# Tuning a nanobody against a Streptomyces acyl carrier protein

The target is an acyl carrier protein from an unclassified Streptomyces: MTETQDTHHLTAAELRPLIRKVWEEVLQYGDFTDDDRFFSLPGGNSLTAVQVMVVLGRETGSKLPMRLIIRHKSVAELAAAIAEQAGR

The starting nanobody, numbered sequentially along its chain: QVQLQESGGGLVQAGGSLRLSCAKSGRTFLSSLMGWFRQAPGKEREFVAAIRLIVGRTNYADSVKGRFTILRDKGMNTAYLQMNSLEPEDTAVYYCAAQPGLHLYEENVEFWGQGTQVTVSS

Modelled complex:
């Protein structure tokens, strides 16, 4: 098997810990699971969502529109959505 | 502001080992791609190794594969470069670098360390 994961994009599995870390830093809160919804967490709102998506865009080297976190509200859902966008 | 605190250089005999350390301090952990470049006298600075601190994925220059290992601490803010089987041609100033993104490119580095001299005597 080739090492496709080291080319230009992170897999959904790799994105989960990155998204979790970004959420923890932006929210200053870490007591959540990959299935918890961003906007239901302490500090989760439209302002912090913008901050999250800006940071994730920088860390992944990708353009990440706000609609991704609006439509895909958990770490698990957002990771899958980002990975799917990169695969297109 | 992020600062990179480097340590671990020095003089070593050929065949020996050294471990370099580079710790991020300051406002953000999130330039999470860290690694080293090196510059020997009269040469261009060249990539050595990189680690994505959060994911743990590593990359190495061909010249150091199998001899150098880049590692991270549990807190994911410090990278280590274990350098084994050192050769005189490894003599250089080693610069720690940190940036966002997936690949460590010299032109995209956000933060540089001050540089650490490594000297390998024959």
């Amino acid at each position: 098997m080739t090492e496709t994961q080291d080319t230009h994009h992170l897999t959904a599995a790799e994105l989960r810990p990155l998204i979790r870390k970004v959420w923890e830093e932006v929210l200053q809160y870490g007591d959540f699971t990959d299935d918890d919804r961003f906007f239901s967490l302490p500090g989760g709102n439209s302002l912090t969502a913008v901050q999250v998506m800006v940071v994730l865009g920088r860390e992944t080297g990708s353009k990440l529109p706000m609609r991704l976190i609006i439509r895909h509200k958990s770490v698990a859902e957002l990771a899958a959505a980002i990975a799917e966008q990169a695969g297109r | 502001q992020v600062q990179l605190q480097e340590s671990g250089g020095g003089l070593v005999q050929a065949g020996g080992s050294l471990r370099l350390s580079c710790a991020k301090s300051g406002r953000t952990f999130l330039s999470s791609l860290m690694g080293w470049f090196r510059q020997a006298p009269g040469k261009e600075r060249e990539f050595v190794a990189a680690i994505r601190l959060i994911v743990g994925r590593t990359n190495y220059a061909d010249s150091v594969k199998g001899r150098f290992t880049i590692l991270r601490d549990k807190g994911m803010n410090t990278a280590y470069l274990q350098m084994n089987s050192l050769e005189p041609e490894d003599t250089a100033v080693y610069y720690c670098a940190a940036q966002p993104g997936l690949h460590l490119y010299e032109e995209n580095v956000e933060f540089w360390g001050q540089g650490t001299q490594v000297t390998v005597s024959s």

Every structure and effect described here comes from computational prediction, not from measurement.

## Step 1

What do F29I, S31N and H103R do to the starting nanobody? Its Phe29 and Ser31 only graze target Glu25 and Glu59, respectively, while His103 rests on target Thr7.

Predicted affinity rises, and this design becomes the current lead. Ile29 nestles against target Lys21, Val22, Glu25 and Val55, Asn31 makes a backbone hydrogen bond to target Glu59, and Arg103 stays on Thr7. Better packing over the valines and the added bond may both help.

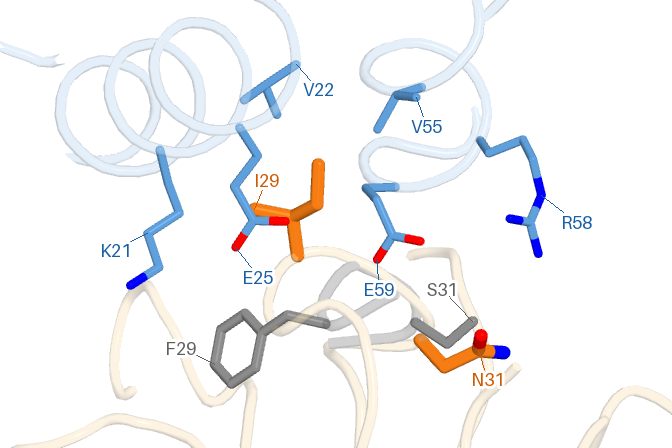
F29I and S31N near target Val22, Glu25 and Glu59, with old side chains gray, new ones orange and target residues blue. The close-ups each come from a single predicted structure, whose polar contacts are dashed; the text follows the consensus of the predictions, so the two can differ.

## Step 2

How does the lead respond to R52H, R57T, E107S and E110D? Arg52 touches target Leu10, Arg57 forms salt bridges with target Asp6 and Glu14 and a hydrogen bond with His8, and Glu110 pairs with target Arg58. Glu107 has no steady partner.

The variant scores above the lead and replaces it. The new residues hardly touch the target, but the pose shifts: binder Leu30 gains target Val22 and Glu59, while Ile29 gives up Lys21, Val22 and Glu25. With salt bridges lost, the contacts do not readily explain the gain.

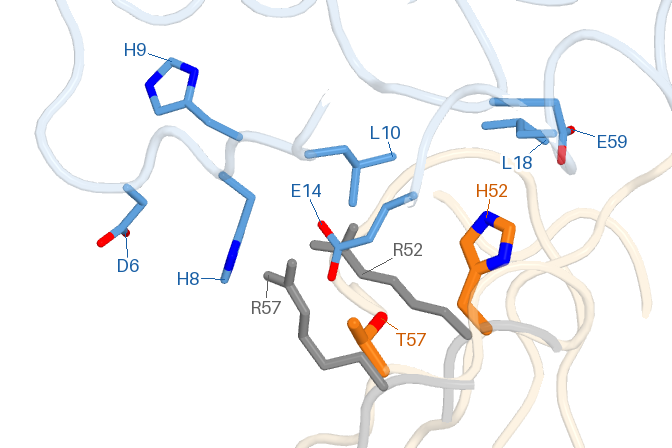
R57T and R52H near target Asp6, His8, Leu10 and Glu14.

## Step 3

What follows from R27P, P100K and L102I? Arg27 has no lasting contact, Pro100 lies against target Arg58 and Glu59, and Leu102 sits among target His8, Leu10 and Thr60.

Predicted affinity falls, so the lead stands. Lys100 keeps proline's partners but brings a positive charge close to Arg58, a likely source of repulsion. Ile102 now meets target His9 and Leu10, and binder Leu30 loses most of its packing.

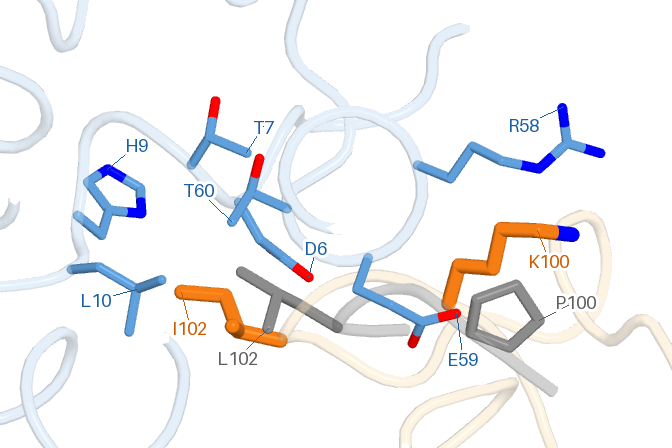
L102I and P100K near target His9, Leu10, Arg58 and Glu59.

## Step 4

What about I54W, P100Y, G101R and R103I? Ile54 covers target Pro17, Leu18 and Lys21, and Arg103 touches target Asp6. Pro100 and Gly101 meet target Arg58 and Glu59, the glycine through backbone hydrogen bonds.

This set scores far below the lead and is dropped. No reliable complex is predicted, so there are no contacts to inspect. Three much larger side chains may simply crowd the interface.

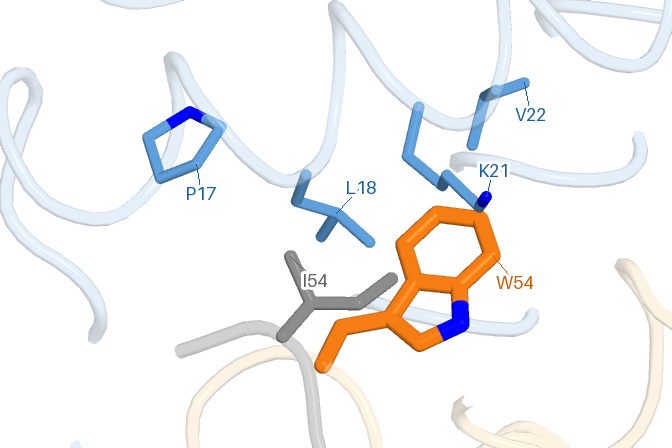
I54W near target Pro17, Leu18, Lys21 and Val22.

## Step 5

How do I29G, L30I and S32R affect the first binding loop, CDR1? Ile29 touches target Val55, Leu30 spans target Val22, Glu25, Val55 and Glu59, and Ser32 hydrogen-bonds to that last glutamate.

They are expected to reduce affinity sharply, and none is kept. The binder's placement becomes uncertain. Arginine might seem a natural partner for Glu59, but it may fit poorly in serine's space, and glycine may loosen the loop.

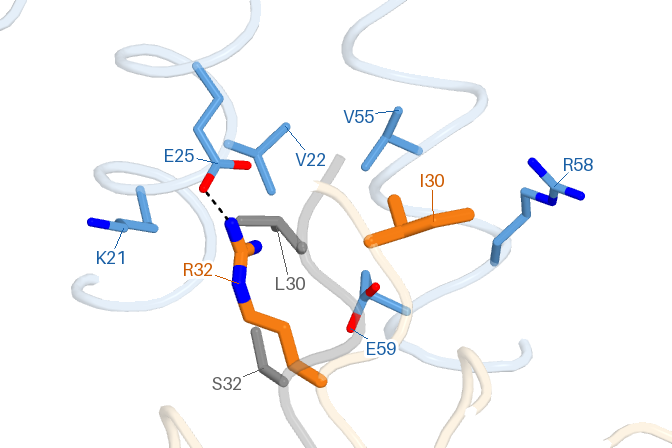
L30I and S32R near target Val22, Glu25, Val55 and Glu59.

## Step 6

What if the same loop takes R27S, L30S and S32Y? Arg27 is unengaged, Leu30 covers the patch around target Val22 and Val55, and Ser32 bonds to target Glu59.

Predicted affinity is about unchanged, and the lead stays. Ser30 makes only faint contact, but Tyr32 lies against target Leu18, Lys21 and Glu59 and keeps the backbone bond. Binder Thr28 and Ile29 also pick up target Glu25. These additions plausibly offset the missing leucine.

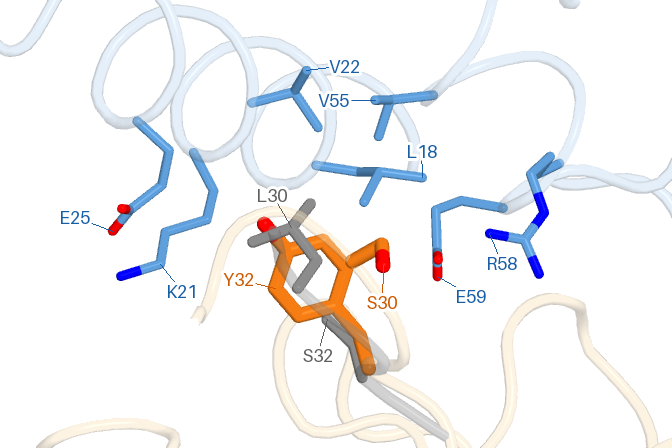
L30S and S32Y near target Leu18, Lys21, Val55 and Glu59.

## Step 7

Where do R27K, L30Y, N31I and S32G take the design? They replace the unengaged Arg27, the Leu30 on the target's valine patch, and both CDR1 residues that hydrogen-bond to target Glu59.

Predicted affinity falls steeply, and the lead is retained. Lys27 has no steady partner, Tyr30 reaches target Glu25 and Val55, and Ile31 and Gly32 merely brush Glu59. Binder Gly101 also loses its bond to that glutamate. A new one from binder His52 apparently cannot make up the difference.

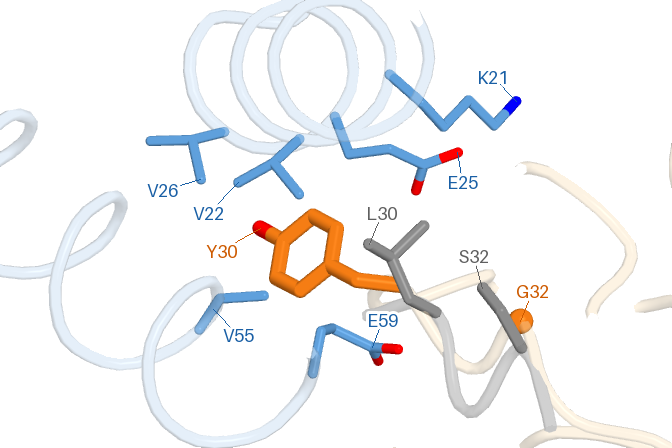
L30Y and S32G near target Glu25, Val55 and Glu59.

## Step 8

What happens with N31H, P100N, G101N and R103Y? Asn31, Pro100 and Gly101 converge on the target's Arg58 and Glu59, while Arg103 leans on target Asp6.

The design scores far below the lead and is set aside, with no dependable pose to examine. Glycine allows backbone shapes that most residues resist, so replacing Gly101 could disturb its hydrogen bonds, though any of the four mutations may contribute.

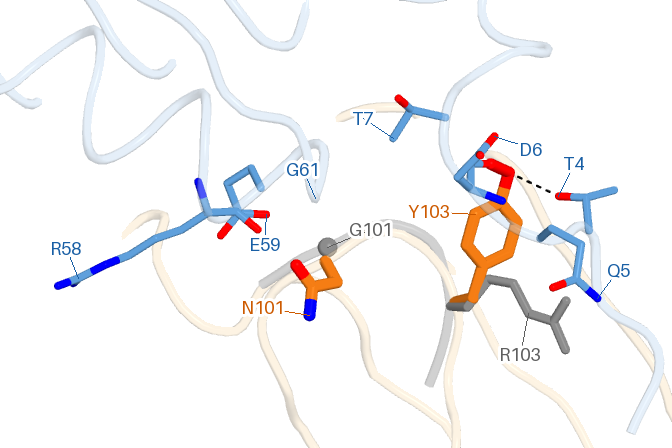
R103Y and G101N near target Asp6, Thr7, Arg58 and Glu59.

## Step 9

How do V55L, L104F and Y105R fare? The binder's Val55 touches target Leu10 and Glu14, whereas its Leu104 and Tyr105 make no consistent contact.

Together they are expected to enhance affinity, and all three enter the current lead. Leu55 keeps the same partners, and Phe104 and Arg105 remain unengaged. Elsewhere, binder Arg27 now bonds to the backbone of target Glu25 and rests on Gln28. The longer leucine may fill its site better, although indirect effects of the other two are also possible.

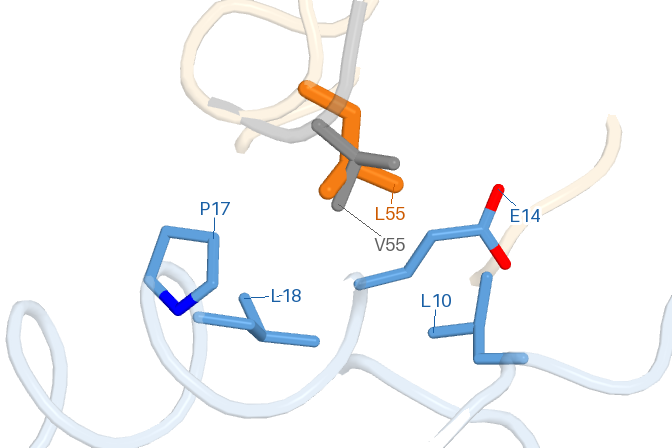
V55L near target Leu10, Glu14, Pro17 and Leu18.

## Step 10

What comes of R27Y, T28S, I29L and L102K? Arg27 holds target Glu25 and Gln28, Thr28 skims Glu25, Ile29 touches target Val55, and Leu102 sits among target His8, Leu10 and Thr60.

A large fall in predicted affinity leaves the lead in place. No trustworthy pose emerges. One plausible cost is putting a charged lysine where leucine made nonpolar contact with Leu10.

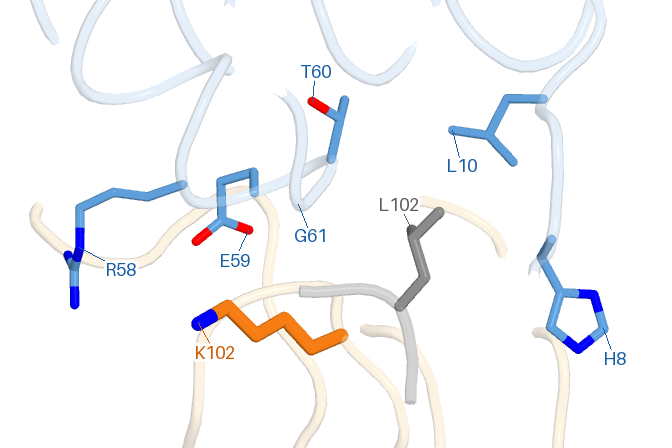
L102K, laid onto the earlier design's pose, near target His8, Leu10 and Thr60.

## Step 11

What is the effect of I29Y, L30N and G101H? Ile29 and Leu30 share the patch around target Val55, and Gly101 pairs backbone to backbone with target Arg58.

The variant scores far below the lead and is discarded. In a shifted pose, Tyr29 spreads over target Val22, Glu25, Val26 and Val55, but Asn30 and His101 make only glancing contact, and binder Ser32 loses a hydrogen bond to target Glu59. Broader packing at one position seems not to repay those losses.

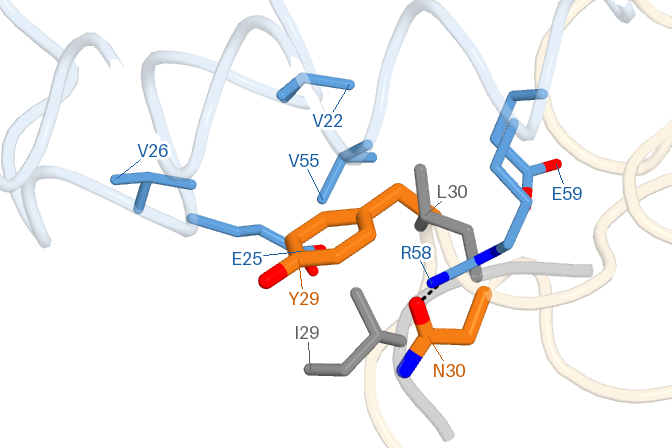
I29Y and L30N near target Val22, Glu25 and Val55, with the old binder laid onto the new pose.

## Step 12

Which way do I29T, L55H and P100N move the prediction? Ile29 meets target Val55, binder Leu55 meets target Leu10 and Glu14, and Pro100 meets target Arg58 and Glu59.

Predicted affinity falls a long way, and the lead carries on. The complex is too uncertain to read. Each mutation makes a nonpolar contact residue polar, which may weaken packing in all three binding loops at once.

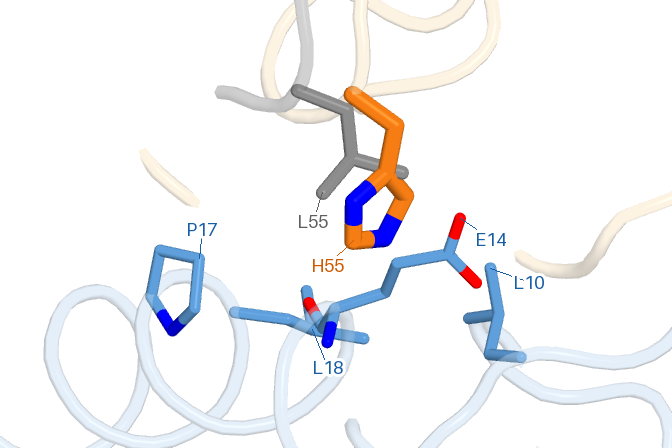
L55H near target Leu10, Glu14, Pro17 and Leu18.

## Step 13

And L30S, N31G, I54P and L102V? Leu30 covers the target's valine patch, Asn31 bonds to target Glu59, Ile54 lies over target Pro17, Leu18 and Lys21, and Leu102 sits beside target Leu10.

This combination is expected to reduce affinity greatly and goes no further. It yields no convincing placement. Trimming three hydrophobic side chains probably removes useful packing, and glycine and proline may also reshape their loops.

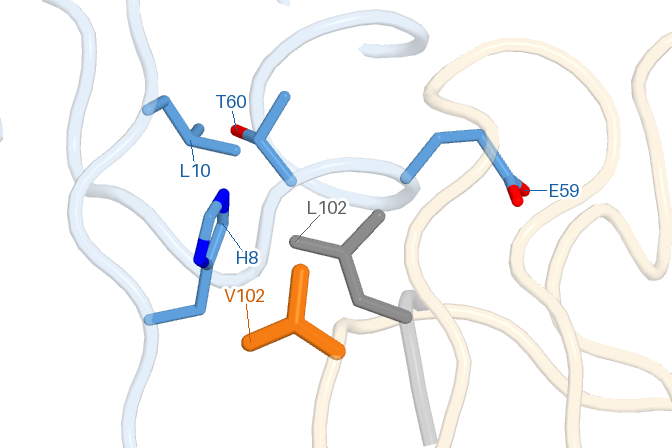
L102V near target His8, Leu10, Glu59 and Thr60.

## Step 14

What happens when N31S and F104L restore two starting residues alongside R103Q? Asn31 has its backbone bond to target Glu59, Arg103 rests on target Asp6 and Thr7, and Phe104 has no steady partner.

The result scores below the lead and is not adopted. Ser31 keeps the bond, while Gln103 and Leu104 make no lasting contact. Binder Arg27, Leu55 and Leu102 lose their links to target Glu25, Leu10 and Thr60, respectively, suggesting a cost spread across the interface.

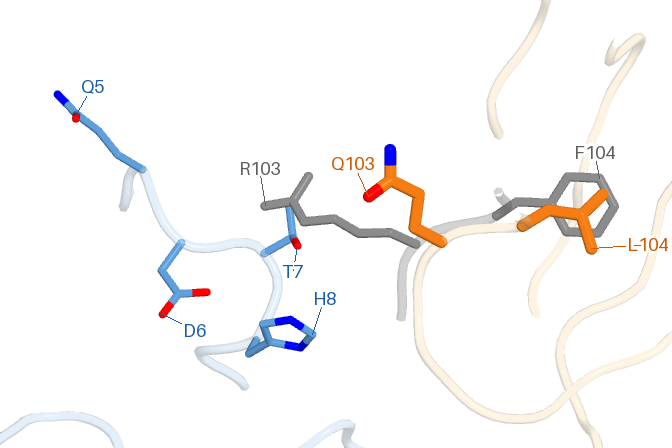
R103Q and F104L shown with target Gln5, Asp6, Thr7 and His8.

## Step 15

How do P100A, R103S and N108S compare? Pro100 lies on target Arg58 and Glu59, Arg103 on target Asp6 and Thr7, and Asn108 has no regular contact.

Predicted affinity holds roughly level, so the lead remains. Ala100 preserves proline's contacts, Ser103 just grazes Asp6, and Ser108 stays unengaged. A small nonpolar residue seems sufficient at position 100, and Arg103's packing appears dispensable.

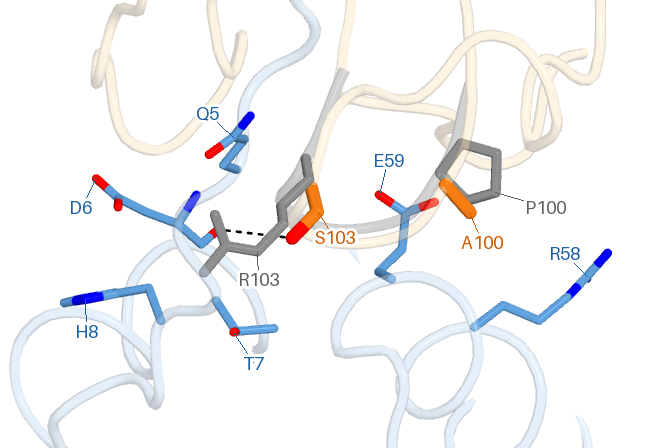
R103S and P100A near target Asp6, Thr7, Arg58 and Glu59.

## Step 16

What do L30I, N31Q, I54N and L102I bring? Leu30 covers the target's valine patch and Asn31 bonds to target Glu59. Ile54 touches target Pro17, Leu18 and Lys21, and Leu102 touches target His8, Leu10 and Thr60.

Predicted affinity falls heavily, and the lead is unchanged. Ile30 still packs broadly, but Gln31 loses the backbone bond, Asn54 retains only Leu18, and Ile102 only Leu10. These losses likely outweigh a new salt bridge from binder Arg103 to target Asp6.

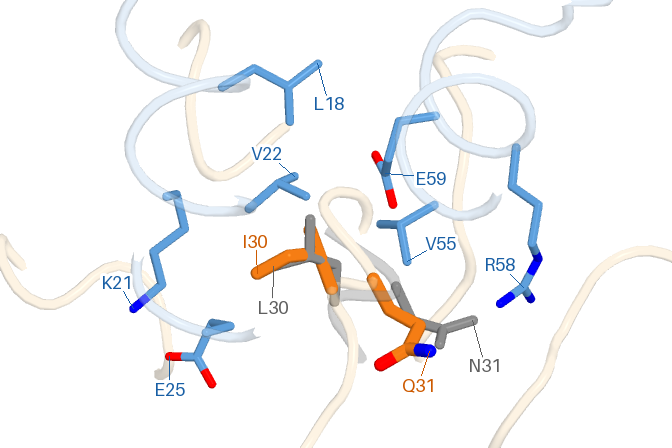
L30I and N31Q near target Val22, Val55, Arg58 and Glu59.

## Step 17

How does the lead take R27W, L30S, I54V and L55I? Arg27 engages target Glu25 and Gln28, Leu30 covers the valine patch, and binder Ile54 and Leu55 line target Leu10, Glu14, Pro17, Leu18 and Lys21.

The variant scores far below the lead and is dropped. Val54 and Ile55 keep their partners, but Trp27 rests on Glu25 without the hydrogen bond, and Ser30 nearly loses touch. The pose shifts, and binder Ser32 loses a bond to target Glu59. Removing Leu30 may cost more here than in step 6 because no Tyr32 is present to compensate.

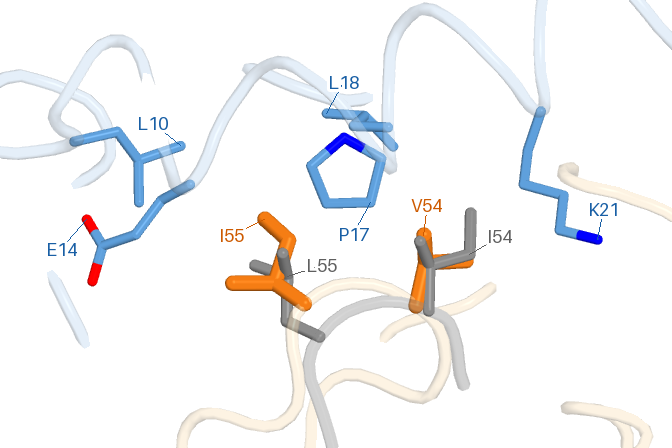
I54V and L55I near target Leu10, Glu14, Pro17, Leu18 and Lys21.

## What this target wants from a binder

The best design comes from step 9 and carries F29I, S31N, R52H, V55L, R57T, H103R, L104F, Y105R, E107S and E110D. It scores far above the start, and its interface is predicted with moderate confidence.

Its sequence is: QVQLQESGGGLVQAGGSLRLSCAKSGRTILNSLMGWFRQAPGKEREFVAAIHLILGTTNYADSVKGRFTILRDKGMNTAYLQMNSLEPEDTAVYYCAAQPGLRFRESNVDFWGQGTQVTVSS

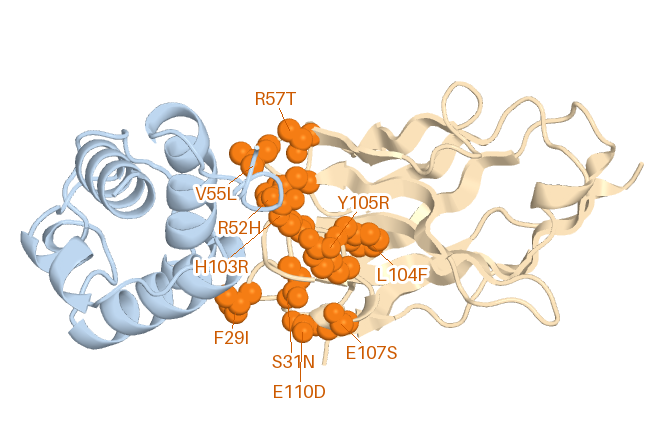
The final complex, with the target pale blue, the binder pale orange and side chains that differ from the start as orange spheres.

The predictions favor a binder that surrounds target Arg58 and Glu59. Binder Asn31 and Ser32 hydrogen-bond to Glu59, Gly101 pairs with the backbone of Arg58, and a compact proline or alanine at position 100 lies against both. Binder Asp110 also forms a salt bridge with Arg58 in the final model, though it did not when introduced.

Around this center, they favor aliphatic side chains: Ile29 and Leu30 on the patch formed by target Val22 and Val55, Ile54 and Leu55 along the target helix from Glu14 to Lys21, and Leu102 against target His8, Leu10 and Thr60. Binder Arg27 adds a hydrogen bond to target Glu25, while position 103 appears less demanding.

The predictions disfavor lysine beside target Arg58, larger residues in place of binder Gly101, and shrinking the hydrophobic contacts or making them polar, unless new packing compensates, as Tyr32 seems to. Because the mutations always came in groups, each of these preferences is an inference from combined effects.